Mutations in an antibody Fv against bacterial small ribosomal subunit protein bS16

Target sequence: MSVKLRLTRMGNKKRSFFRIVATNTASRRDGRPLEFLGYYNPQVSPADIKIDTDKVQKWMDLGAEMSDTVRSLMKQYAKKADA

Starting Fv, numbered sequentially along each chain: VH: EVQLQQSGPELVKPGASVKMSCKASGYNFTYFDMHWVKQKPGQGLEWIGFIDPYDGSTKYNEKFKGKATLTSDKSSSTAYMELSSLTSKDSAVYYCARANLFSGTLGYWGQGTTLTVSS VL: DVLMTQTPLSLPVSLGDQASISCRSSQSLLQNNPFRGVEWYLQKPGQSPKLLIYKVSNRYSGVPDRFSGSGSGTDFTLKISRVEAEDLGVYYCFQDTKTPPTFGGGTKLEIK

Computed backbone of the complex, before any changes:
């Protein structure tokens, strides 16, 4: 089973709010996720990002893939924590 | 499962250079920094630096600047470390280790490459 | 550089004993990043190091619950509640709070 970490949009194009989820790559993009990993809310300033980093790391250790957007978000989150 | 397979032992003369490899499998190579660690026989561990295989950026322990050069090849999922101007002080076991996503935590280690610099 | 001083250098034990290993840093390691903290590695004879504890007190996947980590600031401790034969080897503490990251000098856990 291949797993991908991706954003699932919860709002609309003008007011996007995102869930960060682990999904089976064989599933449709809107299918039921394997696990909820956090959220990204760009509608507030500064953007509200919450990530369960232990869950994310666990999936990555199992060989999960990330979308480019998720990879960027993970790097941003790690960097923000150092500030 | 995540595996890091390092190149075999090296026996070299002082003044030479050596390039050792660390082949990653079981994960997407570009997602994680690859760190390198030195261990002299019967002694402790010393951090050398890391490379981000996504863009090739590196960070070095000041002690190893000019001694170690870290590179990587995305197409072969392989990280490399070159050590130059070798002396007997460079004789050690060298490890590659994959950091986790959010910190320098080293969850996966290669088996080590033994370098012997002998005159 | 931050010096990580481990005591004792050698720790002889009988199987089933409690073991305690200390790591003291030359500078405070207090910091705001919740993903970092002193780590502990075990290197068994002939093997590469293995991660045991990260973020001061979190056990890595597959690590038995007889291992526990604690500490803050400059003083950190690894405890093993009941030493088993598979626990023998050299233990290293590690910090990645201050650049460069540094390891402790090691503590050899061995049979009395």
């Amino acid at each position: 089973m291949s797993v991908k970490l991706r954003l699932t949009r919860m709002g609309n194009k003008k007011r996007s709010f995102f869930r960060i989820v682990a999904t089976n790559t064989a599933s449709r993009r809107d299918g039921r996720p394997l696990e909820f990993l956090g959220y990204y809310n760009p509608q507030v300033s500064p953007a509200d990002i919450k990530i369960d980093t232990d869950k994310v790391q666990k999936w990555m250790d199992l060989g999960a893939e990330m979308s480019d957007t998720v990879r960027s978000l993970m790097k941003q989150y790690a960097k923000k924590a150092d500030a | 499962e995540v595996q890091l397979q390092q190149s075999g032992p090296e026996l070299v003369k002082p003044g030479a250079s050596v390039k050792m490899s660390c082949k990653a499998s079981g994960y997407n190579f570009t997602y994680f920094d690859m760190h390198w660690v030195k261990q002299k026989p019967g002694q402790g561990l010393e951090w050398i630096g890391f490379i981000d295989p996504y863009d090739g950026s590196t960070k070095y322990n000041e002690k190893f600047k000019g001694k170690a050069t870290l590179t990587s090849d995305k197409s072969s999922s392989t990280a490399y470390m070159e050590l130059s101007s070798l002396t007997s002080k460079d004789s050690a076991v060298y490890y590659c280790a994959r950091a986790n996503l959010f910190s320098g935590t080293l969850g996966y280690w290669g088996q080590g490459t033994t370098l012997t610099v002998s005159s | 550089d931050v010096l990580m001083t481990q005591t004792p250098l050698s720790l002889p034990v009988s199987l089933g004993d409690q073991a305690s290993i200390s790591c003291r840093s030359s500078q405070s390691l207090l910091q705001n990043n919740p993903f970092r903290g002193v780590e502990w590695y075990l290197q068994k004879p002939g093997q590469s190091p293995k991660l045991l504890i990260y973020k001061v007190s979190n056990r890595y996947s597959g690590v038995p619950d007889r291992f526990s980590g604690s500490g803050s600031g400059t003083d950190f401790t690894l405890k093993i509640s009941r030493v088993e034969a598979e626990d023998l080897g050299v233990y290293y503490c590690f910090q990645d709070t201050k650049t460069p990251p540094t390891f402790g000098g090691g503590t050899k856990l061995e049979i009395k």

All structures and effects described here were computed, not measured, with each variant judged at its predicted binding interface.

Variant 1. With serine in place of light-chain Arg36, binding to the target was presumably maintained. The CDR-L1 arginine had formed a salt bridge with target Asp82, while the short, neutral serine made no lasting contact. That ion pair appeared to contribute little. The starting design remained the parent sequence.

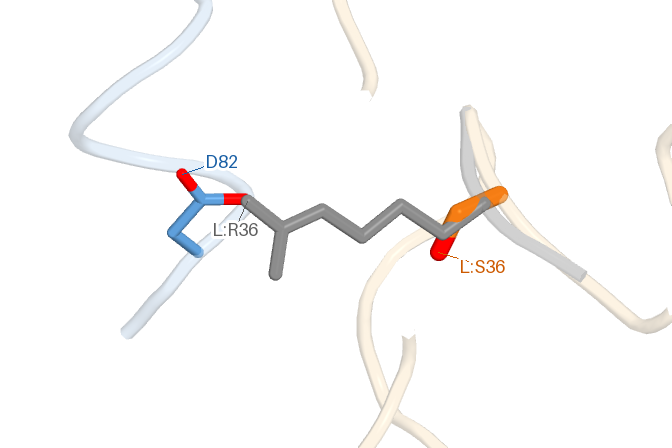
Serine in place of light-chain Arg36 near target Asp82, with the old side chain in gray, the new one in orange and the target in blue. The close-ups each come from a single predicted structure, whose polar contacts are dashed; only those that persist from model to model count as bonds in the text.

Variant 2. Note on asparagine in place of heavy-chain Arg98: predicted binding went down sharply. This CDR-H3 arginine had paired with Asp61 on a target helix, and without it the complex could not be placed reliably. Asparagine is shorter and uncharged, so the loss of both reach and charge was a plausible cause. Arg98 stayed.

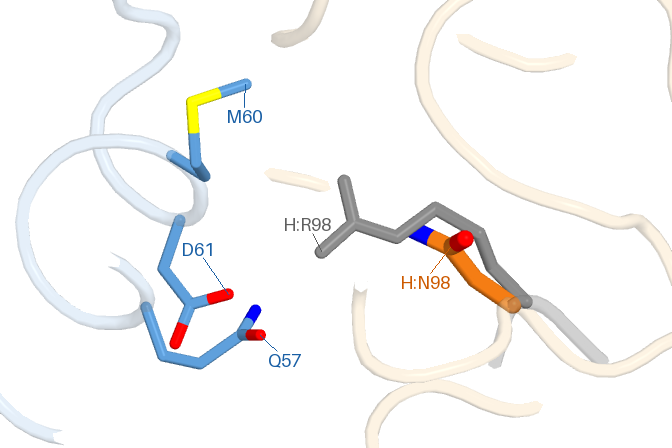
Asparagine in place of heavy-chain Arg98, with target Gln57, Met60 and Asp61.

Variant 3. Histidine was entered in place of heavy-chain Asn100, together with serine in place of light-chain Asn32. The predicted outcome was a gain of affinity. In CDR-H3, histidine rested against target Gln57 as asparagine had, and in CDR-L1, both old and new residues only grazed target Ala81. The imidazole ring may have offered Gln57 a broader surface, but the contacts showed no clear cause, and neither mutation was tested alone. This variant became the parent sequence.

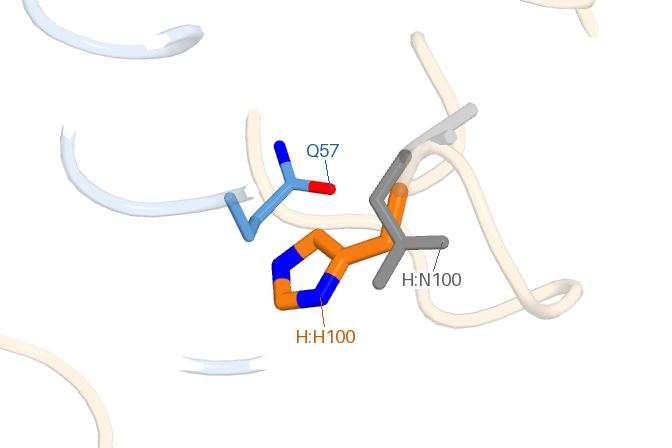
Histidine in place of heavy-chain Asn100, with target Gln57.

Variant 4. As a result of methionine in place of heavy-chain Tyr108 and arginine in place of light-chain Ser32, predicted affinity held. Methionine took over the CDR-H3 tyrosine's contact with target Asp61, suggesting that an aromatic ring was not essential there. The arginine gave up serine's marginal contact with target Ala81 and found no partner. Light-chain Tyr60 gained a hydrogen bond to Asp61. Neither mutation was kept.

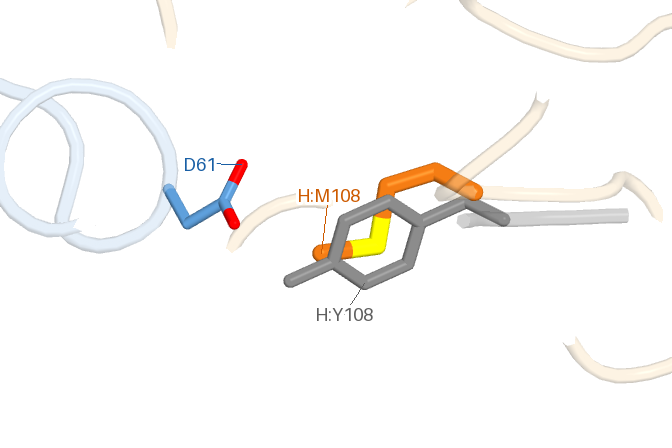
Methionine in place of heavy-chain Tyr108, with target Asp61.

Variant 5. The variant with histidine in place of heavy-chain Tyr54, arginine in place of light-chain Tyr54 and tyrosine in place of light-chain Lys55 was predicted to bind worse and was dropped. The CDR-H2 histidine still lay against target Arg71 and added a hydrogen bond to it. The light-chain arginine, a framework residue, replaced a hydrogen bond to target Asp54 with a salt bridge, but neighboring Lys55 in CDR-L2 lost its own bridge to that aspartate on becoming tyrosine. Heavy-chain Tyr108 gained a hydrogen bond to target Asp61, and light-chain Asn33 settled against target Asp82. Moving the positive charge by one position may have been a poor trade, though no single mutation could be blamed.

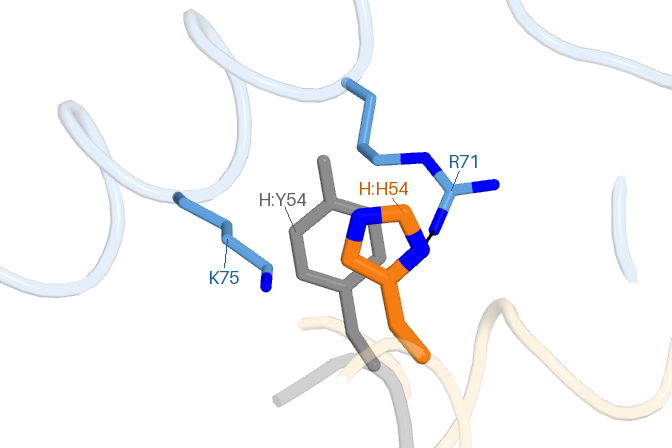
Histidine in place of heavy-chain Tyr54, with target Arg71 and Lys75.

Variant 6. The sequence containing aspartate in place of heavy-chain Tyr54, isoleucine in place of heavy-chain Leu101 and lysine in place of heavy-chain Tyr108 bound with about the same modelled tightness as the parent sequence. The aspartate exchanged tyrosine's packing against target Arg71 for salt bridges to Arg71 and Lys75, while heavy-chain Asp52 lost its bridge to Lys75. In CDR-H3, isoleucine kept the backbone hydrogen bond to target Gln57 and shifted its nonpolar contact from Met74 to Met60 and Met66. The lysine lost touch with target Asp61 despite its opposite charge. Elsewhere, the heavy-chain Thr30 backbone bonded to target Arg71, and heavy-chain Phe102 reached target Ala78. Gains and losses apparently cancelled, and the parent sequence was retained.

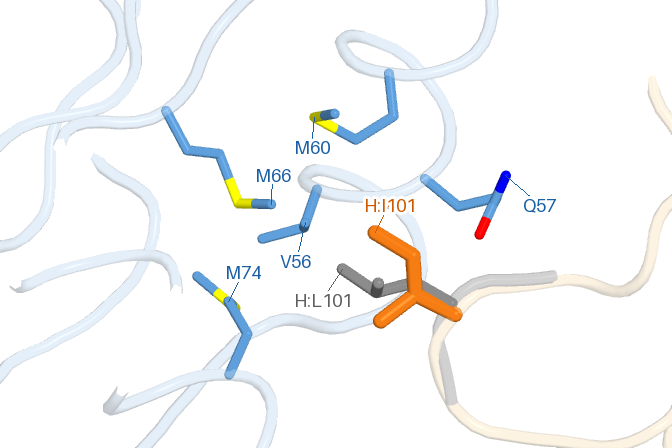
Isoleucine in place of heavy-chain Leu101, with target Val56, Gln57, Met60, Met66 and Met74.

Variant 7. With threonine in place of heavy-chain Asn28 and serine in place of heavy-chain His100, binding was presumably reduced. The CDR-H1 threonine preserved the hydrogen bond to Glu65 in a target loop. Serine, however, scarcely reached target Gln57, which the histidine had rested against. The smaller side chain at position 100 was the likelier cause, although it was not isolated. Both mutations were discarded.

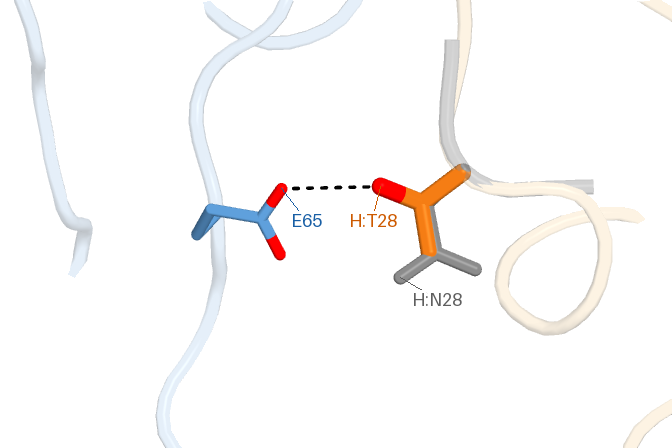
Threonine in place of heavy-chain Asn28, with target Glu65.

Variant 8. Note on lysine in place of heavy-chain Arg98 and arginine in place of light-chain Lys55: computed binding went down. Both salt bridges survived, to target Asp61 and Asp54 respectively, so the contacts did not explain the decline. Arginine's flat guanidinium group and lysine's compact amine meet a carboxylate differently, and at least one site may have depended on that geometry. The parent sequence was unchanged.

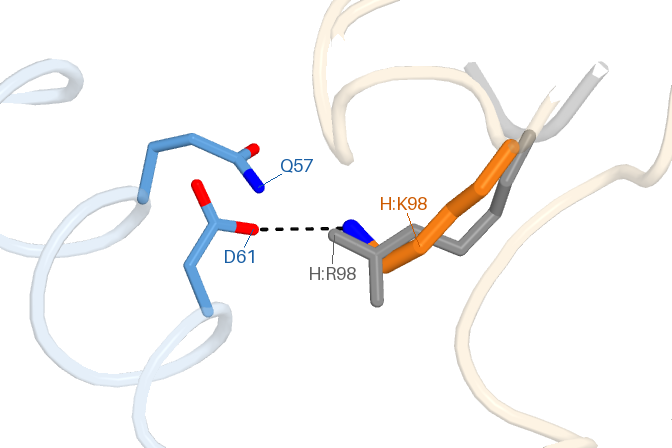
Lysine in place of heavy-chain Arg98, with target Gln57 and Asp61.

Variant 9. For phenylalanine in place of light-chain Asn58, the predicted outcome was essentially no change in affinity. Both side chains at this CDR-L2 position only brushed target Asp54, and a nonpolar ring probably had little to offer a carboxylate at that distance. The mutation was not carried forward.

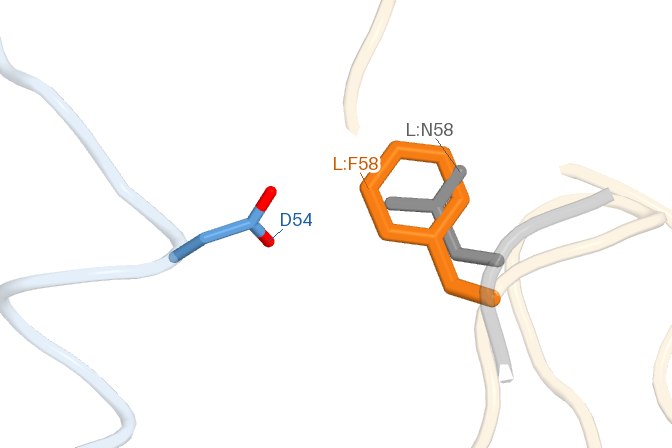
Phenylalanine in place of light-chain Asn58, with target Asp54.

Variant 10. As a result of asparagine in place of light-chain Tyr54, expected affinity held. The shorter side chain lost the hydrogen bond to target Asp54, while heavy-chain Asp33 regained a salt bridge to target Lys75 seen in the starting design. The tyrosine's bond was either minor or compensated. The parent sequence kept its tyrosine.

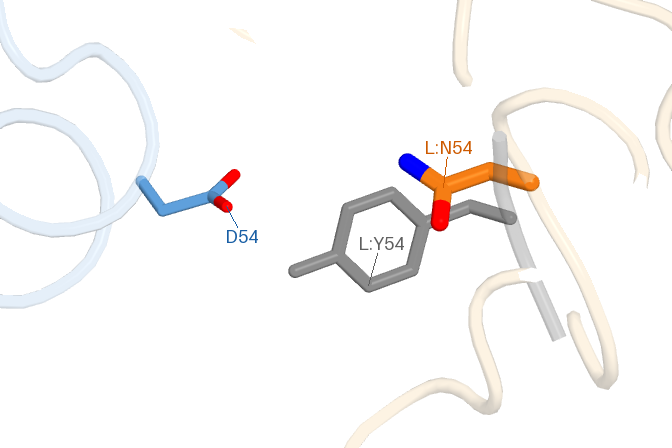
Asparagine in place of light-chain Tyr54, with target Asp54.

Variant 11. The variant with histidine in place of heavy-chain Leu101 was predicted to bind far worse and was dropped. Leucine had leaned on target Met74 while its backbone bonded to Gln57. With histidine, no trustworthy arrangement of the complex emerged. A rigid, polar ring was probably a poor fit among the target's methionines, which had accommodated the aliphatic isoleucine in variant 6.

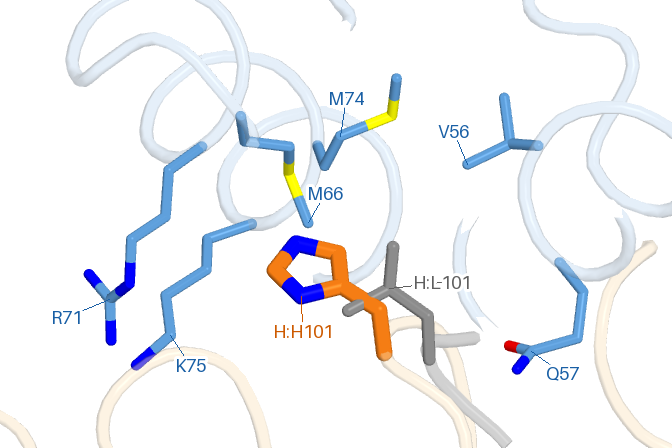
Histidine in place of heavy-chain Leu101, with target Val56, Gln57, Met66, Arg71, Met74 and Lys75.

Variant 12. The sequence containing phenylalanine in place of heavy-chain Tyr31 and histidine in place of heavy-chain Leu101 bound far more loosely in the prediction. The CDR-H1 tyrosine had lain across target Met60, Glu65 and Met66, with hydrogen bonds to Glu65 and the Met66 backbone. The variant had no dependable binding position and was discarded. Since the histidine alone had done the same, the effect of removing the tyrosine hydroxyl could not be read.

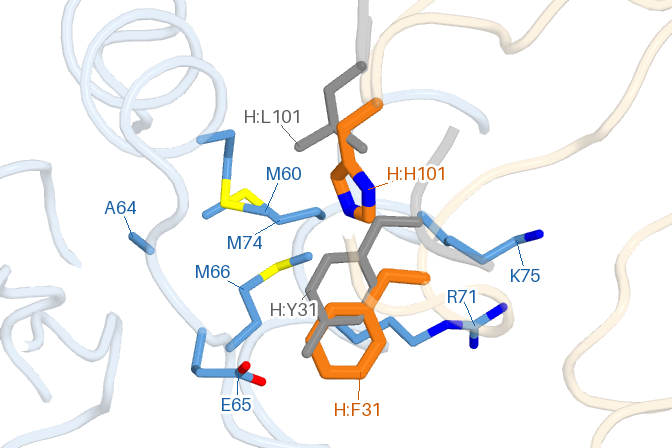
Phenylalanine in place of heavy-chain Tyr31 and histidine in place of heavy-chain Leu101, with target Met60, Ala64, Glu65, Met66, Arg71, Met74 and Lys75.

Variant 13. With isoleucine in place of heavy-chain Thr30, binding was presumably enhanced. Neither residue at this CDR-H1 position held a persistent contact with the target, so the effect was probably indirect, perhaps a reseating of the loop. In the heavy chain, Asp33 gained a salt bridge to target Lys75, Tyr54 a hydrogen bond to target Asp68, and His100 a hydrogen bond to target Gln57. Heavy-chain Asn28 and Tyr31 lost their hydrogen bonds to target Glu65, and Leu101 its contact with target Met74. This variant became the parent sequence.

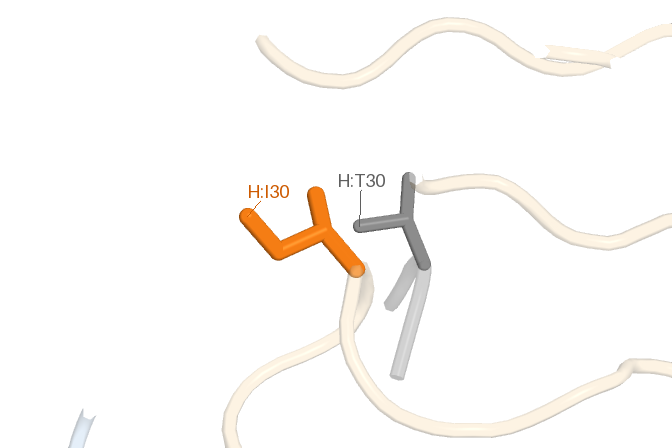
Isoleucine in place of heavy-chain Thr30, with no target residue near enough to be drawn.

Variant 14. Note on lysine in place of heavy-chain Tyr31: predicted binding went down steeply. In the parent sequence, the ring fitted against target Met60, Glu65, Met66 and Arg71, and the residue hydrogen-bonded to the Met66 backbone. With lysine, the model could not dock the antibody convincingly. A flexible, charged chain likely could not replace the ring between the methionines and beside a positive arginine. Tyr31 stayed.

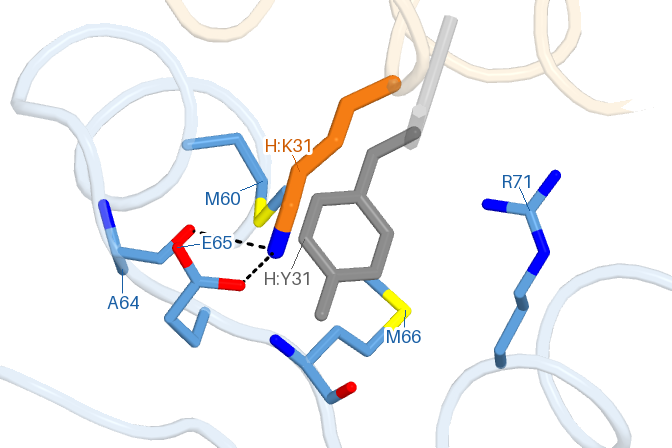
Lysine in place of heavy-chain Tyr31, with target Met60, Ala64, Glu65, Met66 and Arg71.

Variant 15. For phenylalanine in place of heavy-chain Tyr31, lysine in place of heavy-chain Tyr54 and methionine in place of light-chain Pro34, the predicted outcome was a large loss of affinity. Phenylalanine retained the ring's contacts but, lacking a hydroxyl, lost the bond to the target Met66 backbone. Lysine turned the hydrogen bond to target Asp68 into a salt bridge, yet also lay against the like-charged Arg71. The CDR-L1 methionine, like proline, only skimmed target Ala81. Heavy-chain Asp33 lost its bridge to target Lys75, and light-chain Phe35 reached target Ala78. The missing hydroxyl, charge repulsion or a loop loosened by losing proline could each have contributed. None of the mutations was kept.

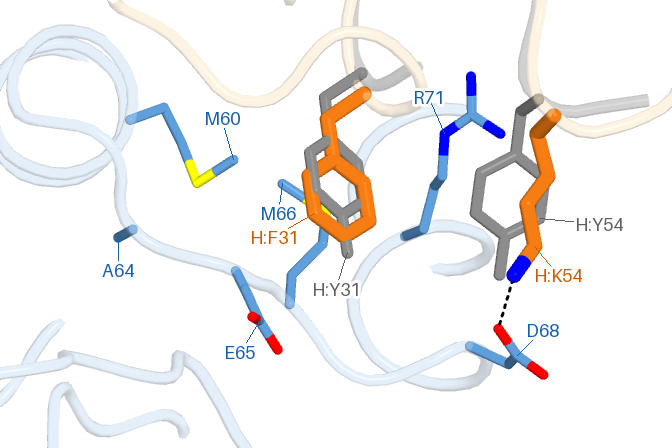
Phenylalanine in place of heavy-chain Tyr31 and lysine in place of heavy-chain Tyr54, with target Met60, Ala64, Glu65, Met66, Asp68 and Arg71.

Variant 16. As a result of leucine in place of heavy-chain Phe32, threonine in place of light-chain Asn58 and tyrosine in place of light-chain Pro101, predicted affinity increased. The CDR-H1 phenylalanine had pressed against target Met60, whereas leucine only lightly met Met60 and Gln57. The light-chain positions, in CDR-L2 and CDR-L3, made no sustained target contact before or after. In the heavy chain, Val2 came against target Asp61, Leu101 recovered Met74 and Phe102 reached Ala78. Heavy-chain Asp33 and Asp52 lost their bridges to target Lys75, and His100 its hydrogen bond to target Gln57. Better nonpolar packing may have outweighed these losses, but no one mutation could be credited. All three were carried forward.

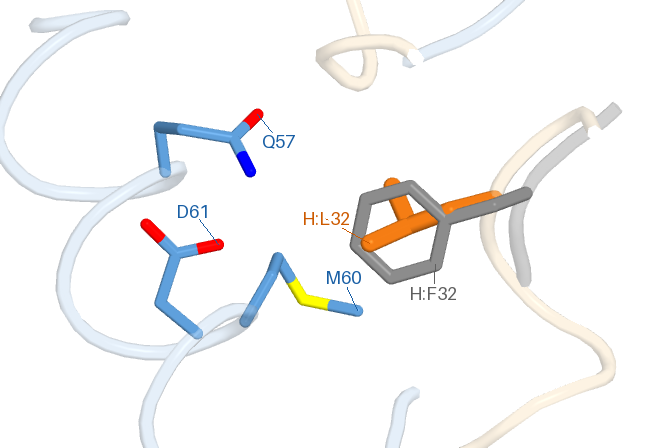
Leucine in place of heavy-chain Phe32, with target Gln57, Met60 and Asp61.

Variant 16 was the best design overall, with a confidently modelled interface and far better predicted binding than the start. It carried heavy-chain Ile30, Leu32 and His100, and light-chain Ser32, Thr58 and Tyr101.

Final sequence: VH: EVQLQQSGPELVKPGASVKMSCKASGYNFIYLDMHWVKQKPGQGLEWIGFIDPYDGSTKYNEKFKGKATLTSDKSSSTAYMELSSLTSKDSAVYYCARAHLFSGTLGYWGQGTTLTVSS VL: DVLMTQTPLSLPVSLGDQASISCRSSQSLLQSNPFRGVEWYLQKPGQSPKLLIYKVSTRYSGVPDRFSGSGSGTDFTLKISRVEAEDLGVYYCFQDTKTPYTFGGGTKLEIK

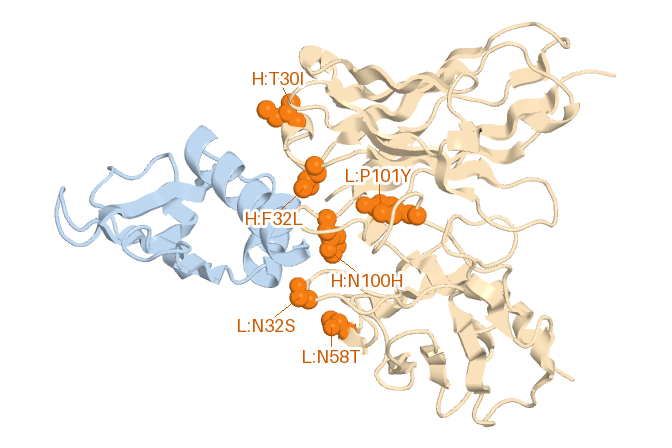
The whole final complex, with the target in pale blue, the binder in pale orange and the side chains that differ from the start as orange spheres.

Against this target, the predictions favored nonpolar packing held in place by selected polar bonds. The heavy-chain positions most sensitive to single mutations were Tyr31, with its ring against target Met60, Met66 and Arg71 and its bond to the Met66 backbone; Arg98, paired with target Asp61; and Leu101, an aliphatic side chain against target Met66 and Met74. Heavy-chain His100 appeared to suit target Gln57. Heavy-chain Phe102 covered target Thr53, Val56, Met74, Tyr77 and Ala78, with light-chain Phe35 alongside, although neither was mutated.

Around these, the favored design met target Arg71 and Asp68 with heavy-chain Asp52 and Tyr54, and target Asp54 with light-chain Lys55. The contacts of light-chain Arg36 and Tyr54 seemed dispensable, and the gains came largely from positions with little direct contact. The predictions argued against lysine at heavy-chain 31, a short neutral residue at heavy-chain 98 and a polar ring at heavy-chain 101. Less certainly, they disfavored removing the Tyr31 hydroxyl, shrinking His100, or placing a positive charge beside target Arg71. New salt bridges alone were no guide to better predicted binding.